Mutating a nanobody against a Salinarimonas ramus antitoxin protein

The target is the antitoxin Xre/MbcA/ParS-like toxin-binding domain-containing protein from Salinarimonas ramus.

Target sequence: MARGVCGRLDVIRDKGMIPSADLAKIIDASPETVSRWRQGRAHPRPEAERMILQLEYVVEQLSGIYEPAEARLWLFSPQKLLDGATPVDAIRQGRIDDVRRLVDESRDGVYM

Starting nanobody, numbered sequentially along the chain: EVQLVESGGGLVQAGGSLRLSCVASGITERLYYVAWYRQPPGNERDWVATINDSSTDYADSVKGRFTVSRDNAKNTLYLQMNSLEPEDTATYYCWDIFDFIWGQGTLVTVSS

The two are predicted to dock like this:
């Protein structure tokens, strides 16, 4: 059972520079709980799975324009277009549509 | 806006098969990250399967019996359920990372 959640957590770690300890804080889970997910001993509940899937999506999109350290900085920095929230906070708050728009703006600004 | 509609549920004898459909409609992006959950009568929602572009993960209880497939041209996800058991009786839900709202689901009843 190493595939699935473990692979998603690896993408988040590698492309977003967000190790399991930071992920645990983001989704309000214990480190032991995240370890159980990585080992395939448990599956995240819907709210946690939502955030994991949404983080994976965002870091995949950012990987086209940012190195992992830059993606991490972007994810944890307050953004004017999010009314001062960080992209991580916006994901936690269920504002993935706002984050998607910001990603699109960042990609457009890079090419303009 | 995106709407996900589950269909294909019904009454089936143990050992039988059903194929559930999850149809996306609206103006938004294609289904990239989708999960199937089920809620047995009187119980919490249990995870069934998760699919993205490159991988599919299954709960141990359904592995080898259930298969997820995708038809991107129709914006449709399928859950093929074989060798059904009474314990598979539940309302089945599909869900993507950009839609937090649980639909009404589709009821599967497996008689012994």
């Amino acid at each position: 059972m190493a595939r699935g959640v473990c692979g998603r957590l690896d993408v988040i770690r590698d492309k977003g520079m967000i190790p399991s300890a930071d992920l645990a804080k983001i989704i309000d889970a214990s480190p032991e709980t995240v370890s159980r997910w990585r080992q395939g001993r448990a599956h995240p509940r819907p709210e946690a799975e939502r955030m994991i899937l949404q983080l994976e999506y965002v870091v995949e999109q950012l990987s086209g324009i940012y190195e992992p350290a830059e993606a991490r900085l972007w994810l944890f920095s307050p953004q004017k277009l999010l009314d001062g929230a960080t992209p991580v906070d916006a994901i936690r708050q269920g504002r993935i549509d706002d984050v998607r728009r910001l990603v699109d703006e960042s990609r457009d600004g890079v090419y303009m | 806006e995106v709407q996900l509609v589950e269909s294909g549920g019904g009454l089936v004898q143990a050992g039988g098969s059903l194929r559930l459909s999850c149809v996306a409609s609206g103006i938004t992006e294609r289904l990239y990250y989708v999960a199937w959950y089920r809620q047995p009568p009187g119980n919490e929602r249990d995870w069934v399967a998760t699919i993205n572009d490159s991988s599919t993960d299954y709960a141990d209880s359904v592995k080898g019996r259930f298969t997820v497939s995708r038809d991107n041209a129709k914006n449709t996800l399928y859950l093929q359920m074989n060798s059904l058991e009474p314990e598979d009786t539940a309302t089945y839900y599909c869900w993507d990372i950009f839609d937090f709202i649980w639909g009404q689901g589709t009821l599967v009843t497996v008689s012994s």

Nothing here has been tested in an assay, and every structure and effect on binding is a model's prediction.

The starting nanobody is the first baseline. Its N52, in CDR2, rests against target R8, and its F98, in CDR3, lies against target Y57, I96 and R100. If N52L+F98M were made, would predicted binding suffer? Yes, severely. The model finds no reliable way to dock the mutant, so both mutations are dropped. Leucine removes a polar group beside an arginine, and methionine replaces a rigid ring with a flexible chain. Either could be responsible.

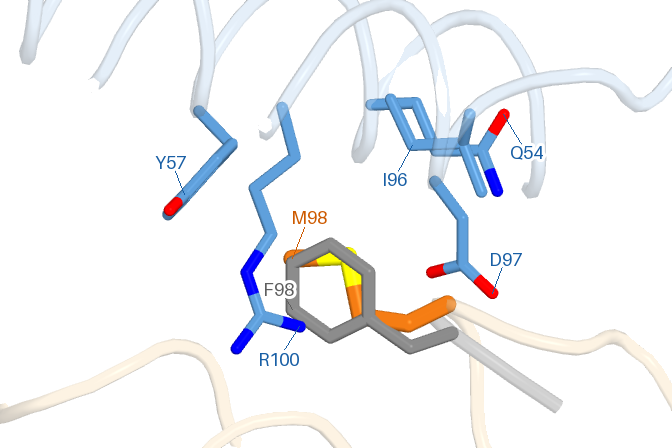
F98M among target Q54, Y57, I96, D97 and R100, with the old side chain in gray, the new one in orange and target residues in blue. Each close-up shows one of several predicted models, with close polar atoms joined by dashes; the discussion ignores those that don't recur across predictions.

F98H changes only the binder ring that touches target Y57, I96 and R100. What is it likely to do to binding? Likely diminish it greatly. No convincing complex emerges, and the baseline stays. Histidine is aromatic but smaller and more polar than phenylalanine, which suggests that this site needs a hydrophobic ring.

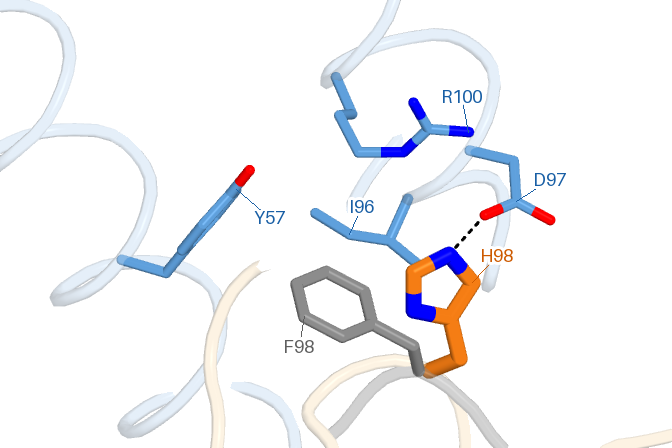
F98H with target Y57, I96, D97 and R100.

F98E puts an acid in place of the same ring, whose neighbors include target R100. Is this mutant predicted to bind more tightly than the baseline? No, far less tightly. Its placement is uncertain, and it is discarded. Any attraction to the arginine probably cannot repay the loss of packing against target Y57 and I96, and nearby target D97 may repel the new charge.

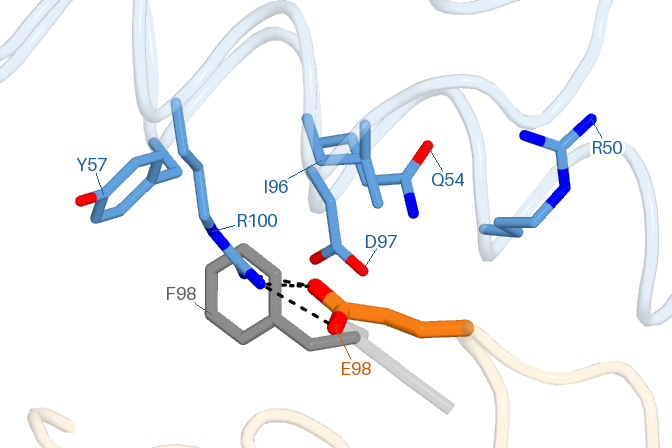
F98E with target R50, Q54, Y57, I96, D97 and R100.

The binder's T50, in CDR2, forms a hydrogen bond with target E49. If T50W were made, would modelled binding suffer? Yes, badly. The mutant has no dependable binding mode, so threonine stays. Tryptophan removes the hydroxyl and is probably too bulky for the space beside the glutamate.

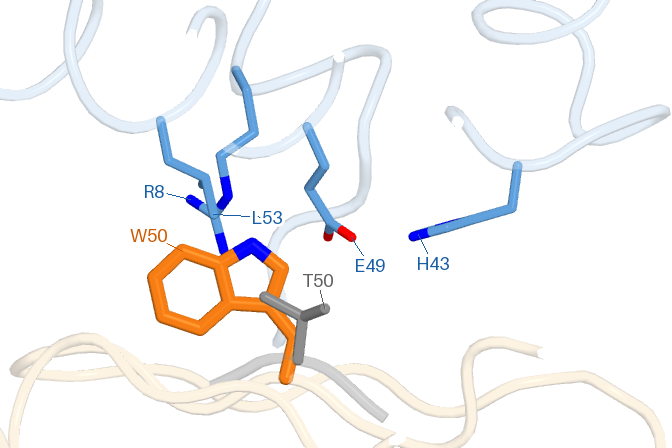
T50W with target R8, H43, E49 and L53.

The binder's Y33, in CDR1, only grazes target E56 and Y57, while its F100, in CDR3, packs against target R50, G94 and I96. What is Y33F+F100N likely to do to binding? Likely enhance it, and this mutant becomes the baseline. Binder F33 now packs against target L53, and binder N100 keeps only the contact with target R50.

The neighbors adjust too. Binder I97 leaves target Q54 for E49 and R50, and the backbone of binder F98 takes over the hydrogen bond to Q54. Binder D57 loses its hydrogen bond to the backbone of target G4. The gain may come from better nonpolar packing at L53 or from a reseated CDR3, so neither mutation can be credited alone.

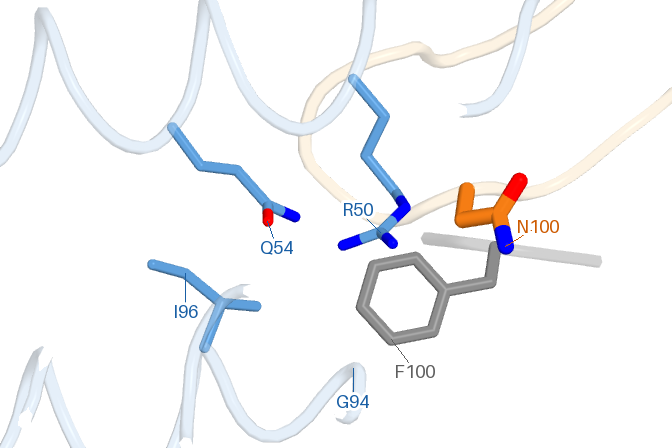
F100N with target R50, Q54, G94 and I96.

The binder's F98 now packs against target Q54, Y57, I96 and R100, besides bonding to Q54 through its backbone. Is the F98Y mutant expected to bind more tightly than the baseline? No, much less tightly. The model cannot place it with confidence, and it is set aside. Tyrosine adds only a hydroxyl, so the site appears to lack either room or a partner for a polar group at the ring's tip.

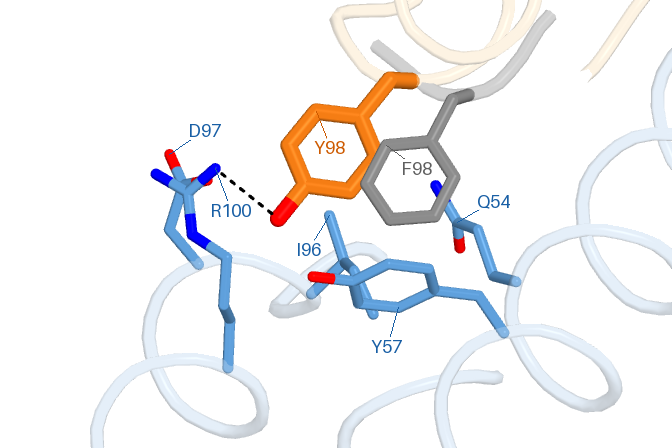
F98Y with target Q54, Y57, I96, D97 and R100.

F98Y+N100D pairs that mutation with an acid replacing binder N100, which rests on target R50. If both were made, would predicted binding suffer? Yes, heavily. Again no trustworthy complex appears, and neither is kept. Aspartate could in principle pair with the arginine, but F98Y is damaging enough alone that the effect of N100D cannot be read.

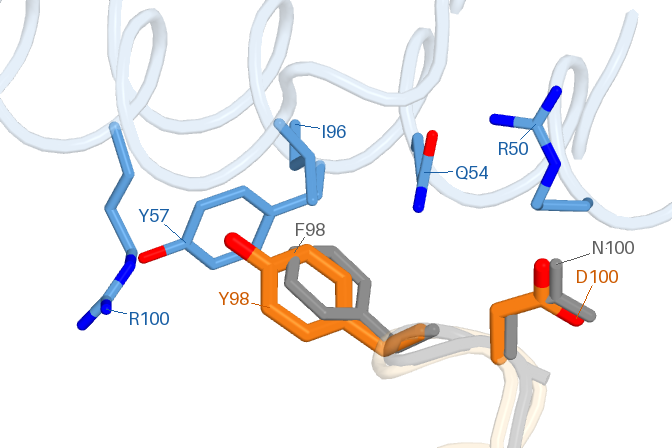
F98Y+N100D with target R50, Q54, Y57, I96 and R100.

The binder's F33 packs against target L53. What is F33G, which removes the whole side chain, likely to do to binding? Likely enhance it, and the mutation joins the baseline. Glycine hardly reaches L53, but binder Y32 now packs against target Y57, and binder N52 and S54 gain hydrogen bonds to target E56. The ring was probably holding CDR1 and CDR2 away from this helix, costing more than its own contact was worth.

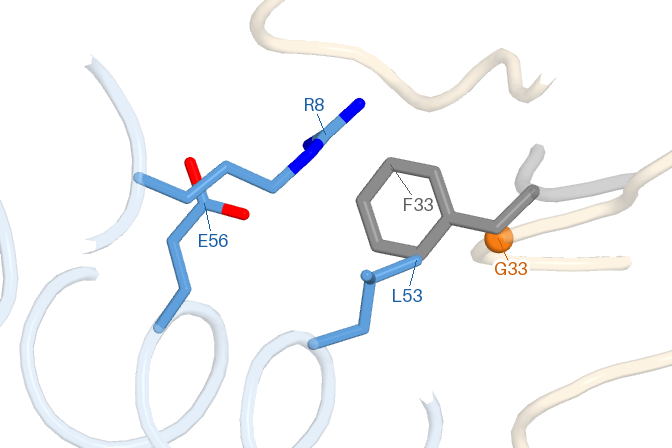
F33G with target R8, L53 and E56.

The binder's I97, in CDR3, packs against target E49, R50 and L53. Is the I97S mutant predicted to bind more tightly than the baseline? Yes, more tightly, so it becomes the new baseline. Serine gives up that packing, but its backbone forms a hydrogen bond with target Q54, and binder Y32 gains packing against target R100. A smaller side chain plausibly lets the loop settle closer to the helix.

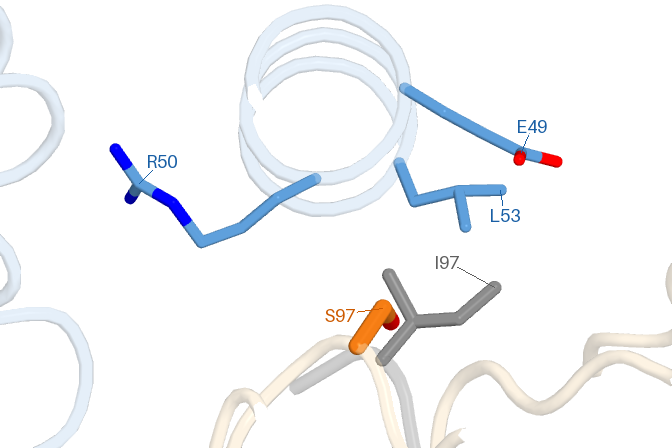
I97S with target E49, R50 and L53.

The binder's Y32, in CDR1, lies against target Y57 and R100 and also forms a hydrogen bond with R100. If Y32F were made, would modelled binding suffer? No, it would hold about steady, and with no clear gain the baseline keeps tyrosine. Phenylalanine loses the hydrogen bond but still packs against both residues, suggesting that the ring does most of the work.

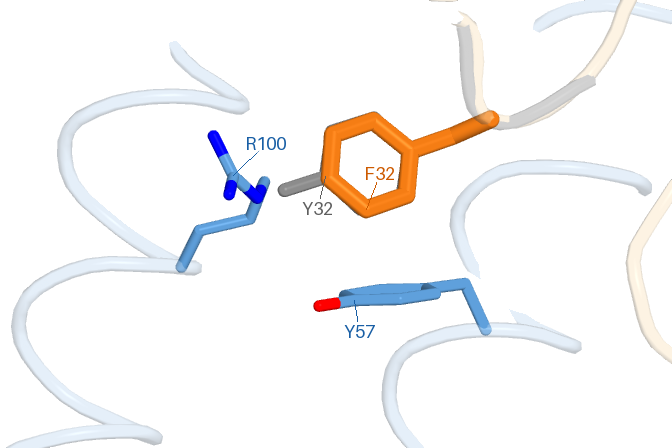
Y32F with target Y57 and R100.

The binder's S97 holds target Q54 through a backbone hydrogen bond. What is S97M likely to do to binding? Likely diminish it sharply, so serine stays. Methionine packs against target E49 and L53, but the bond to Q54 disappears. Binder Y32, T50 and W95 also lose their packing against target R100, L53 and E49, respectively. The longer side chain seems to wedge the surfaces apart.

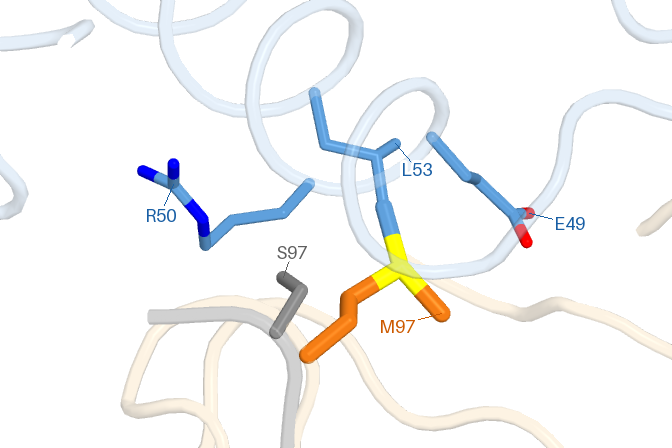
S97M with target E49, R50 and L53.

The binder's T56, in CDR2, only brushes target R3 and R8. Is the T56I mutant expected to bind more tightly than the baseline? No, about as tightly, and it is not adopted. Isoleucine makes only glancing contact with R8, so the added hydrophobic surface probably has little to bury itself against.

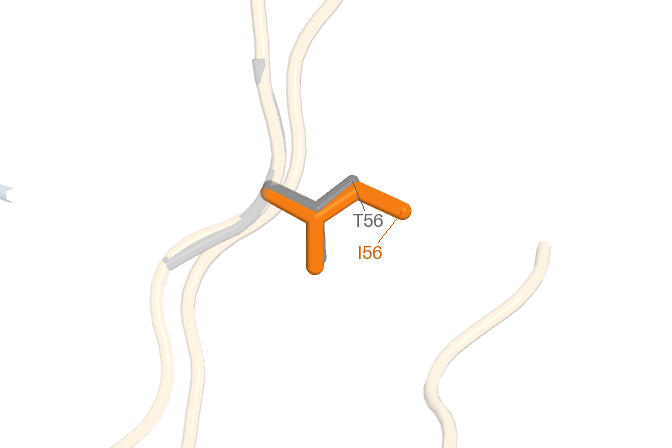
T56I, with no target residue close enough to be drawn.

T56D places a negative charge at that same binder position, on the fringe of target R3 and R8. If it were made, would predicted binding suffer? No, it would stay about level, and the baseline is unchanged. Aspartate forms a salt bridge with R3, along with a hydrogen bond through its own backbone. These bring no clear benefit, perhaps because an exposed arginine near the end of a chain is mobile and already well hydrated.

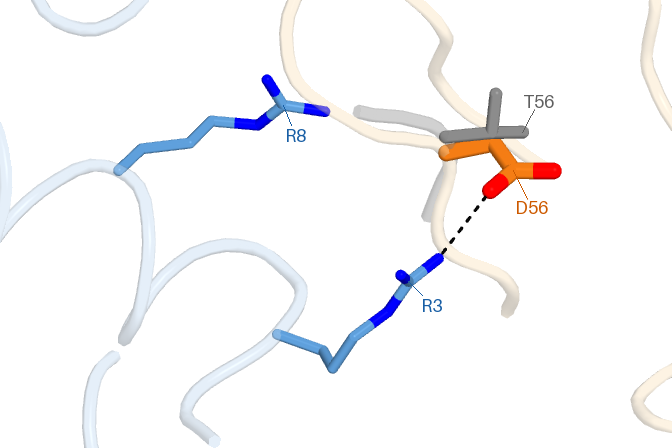
T56D with target R3 and R8.

The binder's S54, in CDR2, forms a hydrogen bond with target E56. What is S54Q likely to do to binding? Likely very little, so serine is retained. Glutamine trades the hydrogen bond for packing against target E56 and E60, and the two ways of meeting this acidic patch appear roughly equivalent.

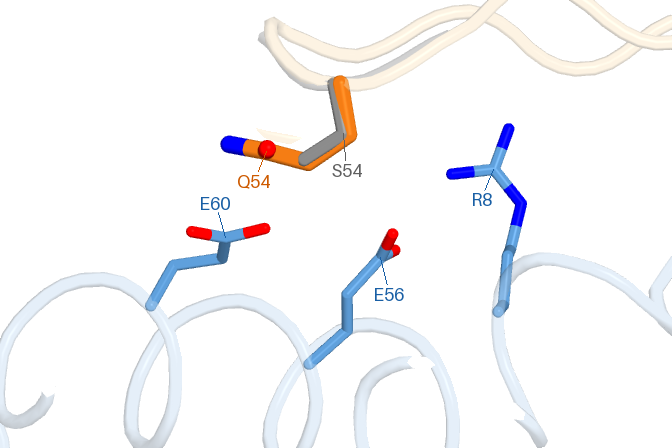
S54Q with target R8, E56 and E60.

In the current baseline, the binder's F98 still packs against target Q54, Y57, I96 and R100. Is the F98N mutant predicted to bind more tightly? No, far less tightly. It cannot be docked reliably and is dropped. A short, polar amide probably cannot cover the nonpolar surface that the ring covers.

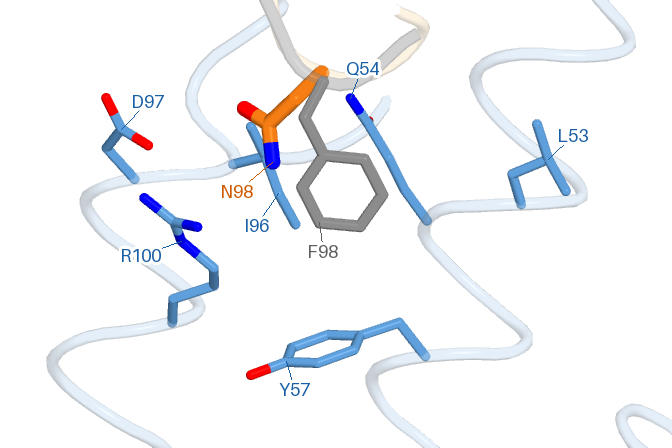
F98N, laid onto the earlier design's pose, with target L53, Q54, Y57, I96, D97 and R100.

S54G removes the binder side chain that bonds to target E56. If it were made, would modelled binding suffer? Yes, it would, and the baseline stands. Glycine makes no consistent contact with the target. Binder N52 loses its hydrogen bond to target R8 and instead packs on target L53 and bonds to its backbone, while binder S97 replaces N100 against target R50. Since serine and glutamine both serve, CDR2 may need a side chain here that touches E56 and steadies the loop.

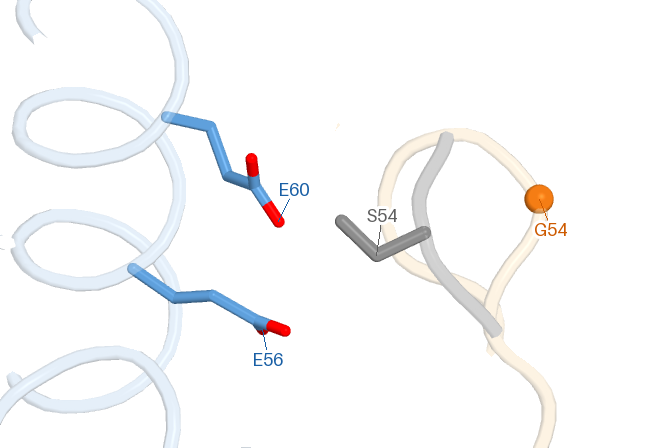
S54G with target E56 and E60.

F98G strips away the binder ring lying against target Q54, Y57, I96 and R100. What is it likely to do to binding? Likely diminish it drastically. The model settles on no credible complex, and phenylalanine stays. Unlike the ring removed at binder position 33, this one appears to be an anchor.

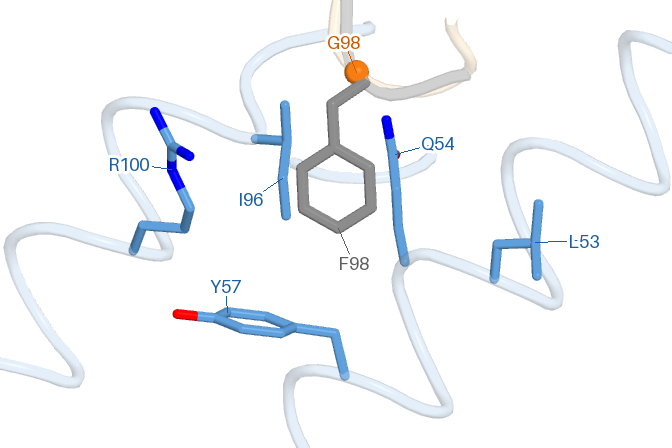
F98G, laid onto the earlier design's pose, with target L53, Q54, Y57, I96 and R100.

S97E brings a longer, acidic side chain to the binder residue whose backbone bonds to target Q54. Is this mutant expected to bind more tightly than the baseline? No, much less tightly, and it is not kept. Glutamate packs against target L53 without forming a salt bridge to nearby R50, and the Q54 bond is lost. So are binder Y32's packing on target R100, binder W47's hydrogen bond to target H43 and binder S55's backbone bond to target R8. As with methionine, excess size is the likely cause.

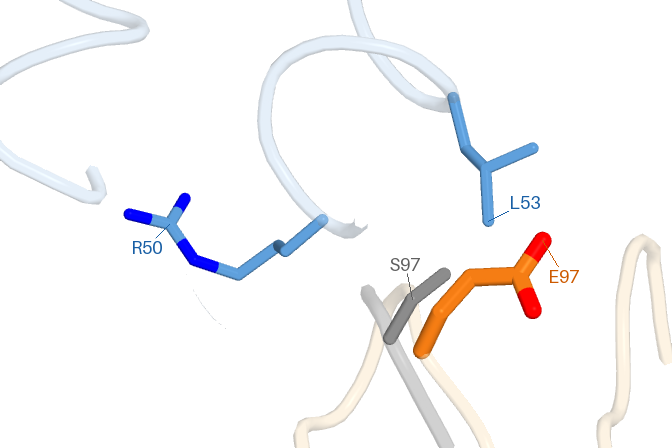
S97E with target R50 and L53.

S97F puts an aromatic ring on that same binder residue, the backbone partner of target Q54. If it were made, would predicted binding suffer? Yes, greatly, so serine remains. Phenylalanine packs against target L53 and even preserves the Q54 bond, but binder W47, N52 and S54 lose their hydrogen bonds to target H43, R8 and E56, respectively. Binder S54, S55 and T56 instead engage M1 and R3 at the target's N-terminus. Bulk here seems to tilt the whole nanobody, whether or not the Q54 bond survives.

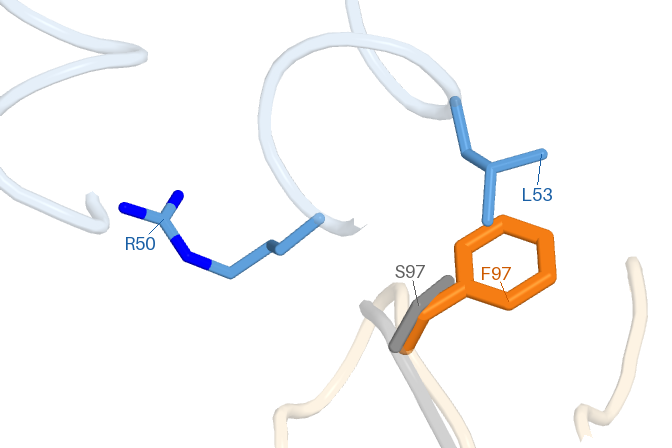
S97F with target R50 and L53.

The best design overall carries Y33G, I97S and F100N, with position 33 having passed through phenylalanine. It has a confidently modelled interface and is predicted to bind far better than the starting nanobody.

Final sequence: EVQLVESGGGLVQAGGSLRLSCVASGITERLYGVAWYRQPPGNERDWVATINDSSTDYADSVKGRFTVSRDNAKNTLYLQMNSLEPEDTATYYCWDSFDNIWGQGTLVTVSS

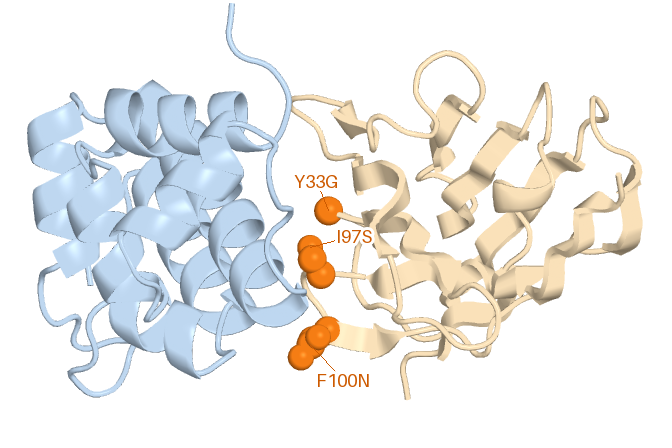
The whole final complex, with the target in pale blue, the binder in pale orange and side chains that differ from the start as orange spheres.

The predictions favor, above all, phenylalanine at binder position 98, set against target Q54, Y57, I96 and R100. Every replacement tried there undoes the modelled complex, even tyrosine. An aromatic ring at binder position 32, either tyrosine or phenylalanine, also lies against target Y57 and R100. Facing target L53, the predictions favor small binder residues, glycine at 33 and serine at 97, and they disfavor bulk at 97 and tryptophan in place of T50. Asparagine suits binder position 100, beside target R50, though its own contribution is never isolated.

Around this core, the favored design uses polar side chains in CDR2. Binder T50 bonds to target E49, and binder N52, S54, S55 and D57 engage target R8 and E56 between them. Position 54 accepts serine or glutamine but fares worse with glycine, while position 56 gains nothing clear from added charge or hydrophobicity. Binder E29 pairs with target R100, and binder Y37, W47, W95 and W102 cover target H43, P46, E49 and R50, although no mutation tests these positions. Binder D99, also untested, sits near the like charge of target D97. Overall, the predictions favor keeping the phenylalanine anchor and leaving room for the surfaces to close, and they disfavor large side chains that gain a local contact at the expense of the wider fit.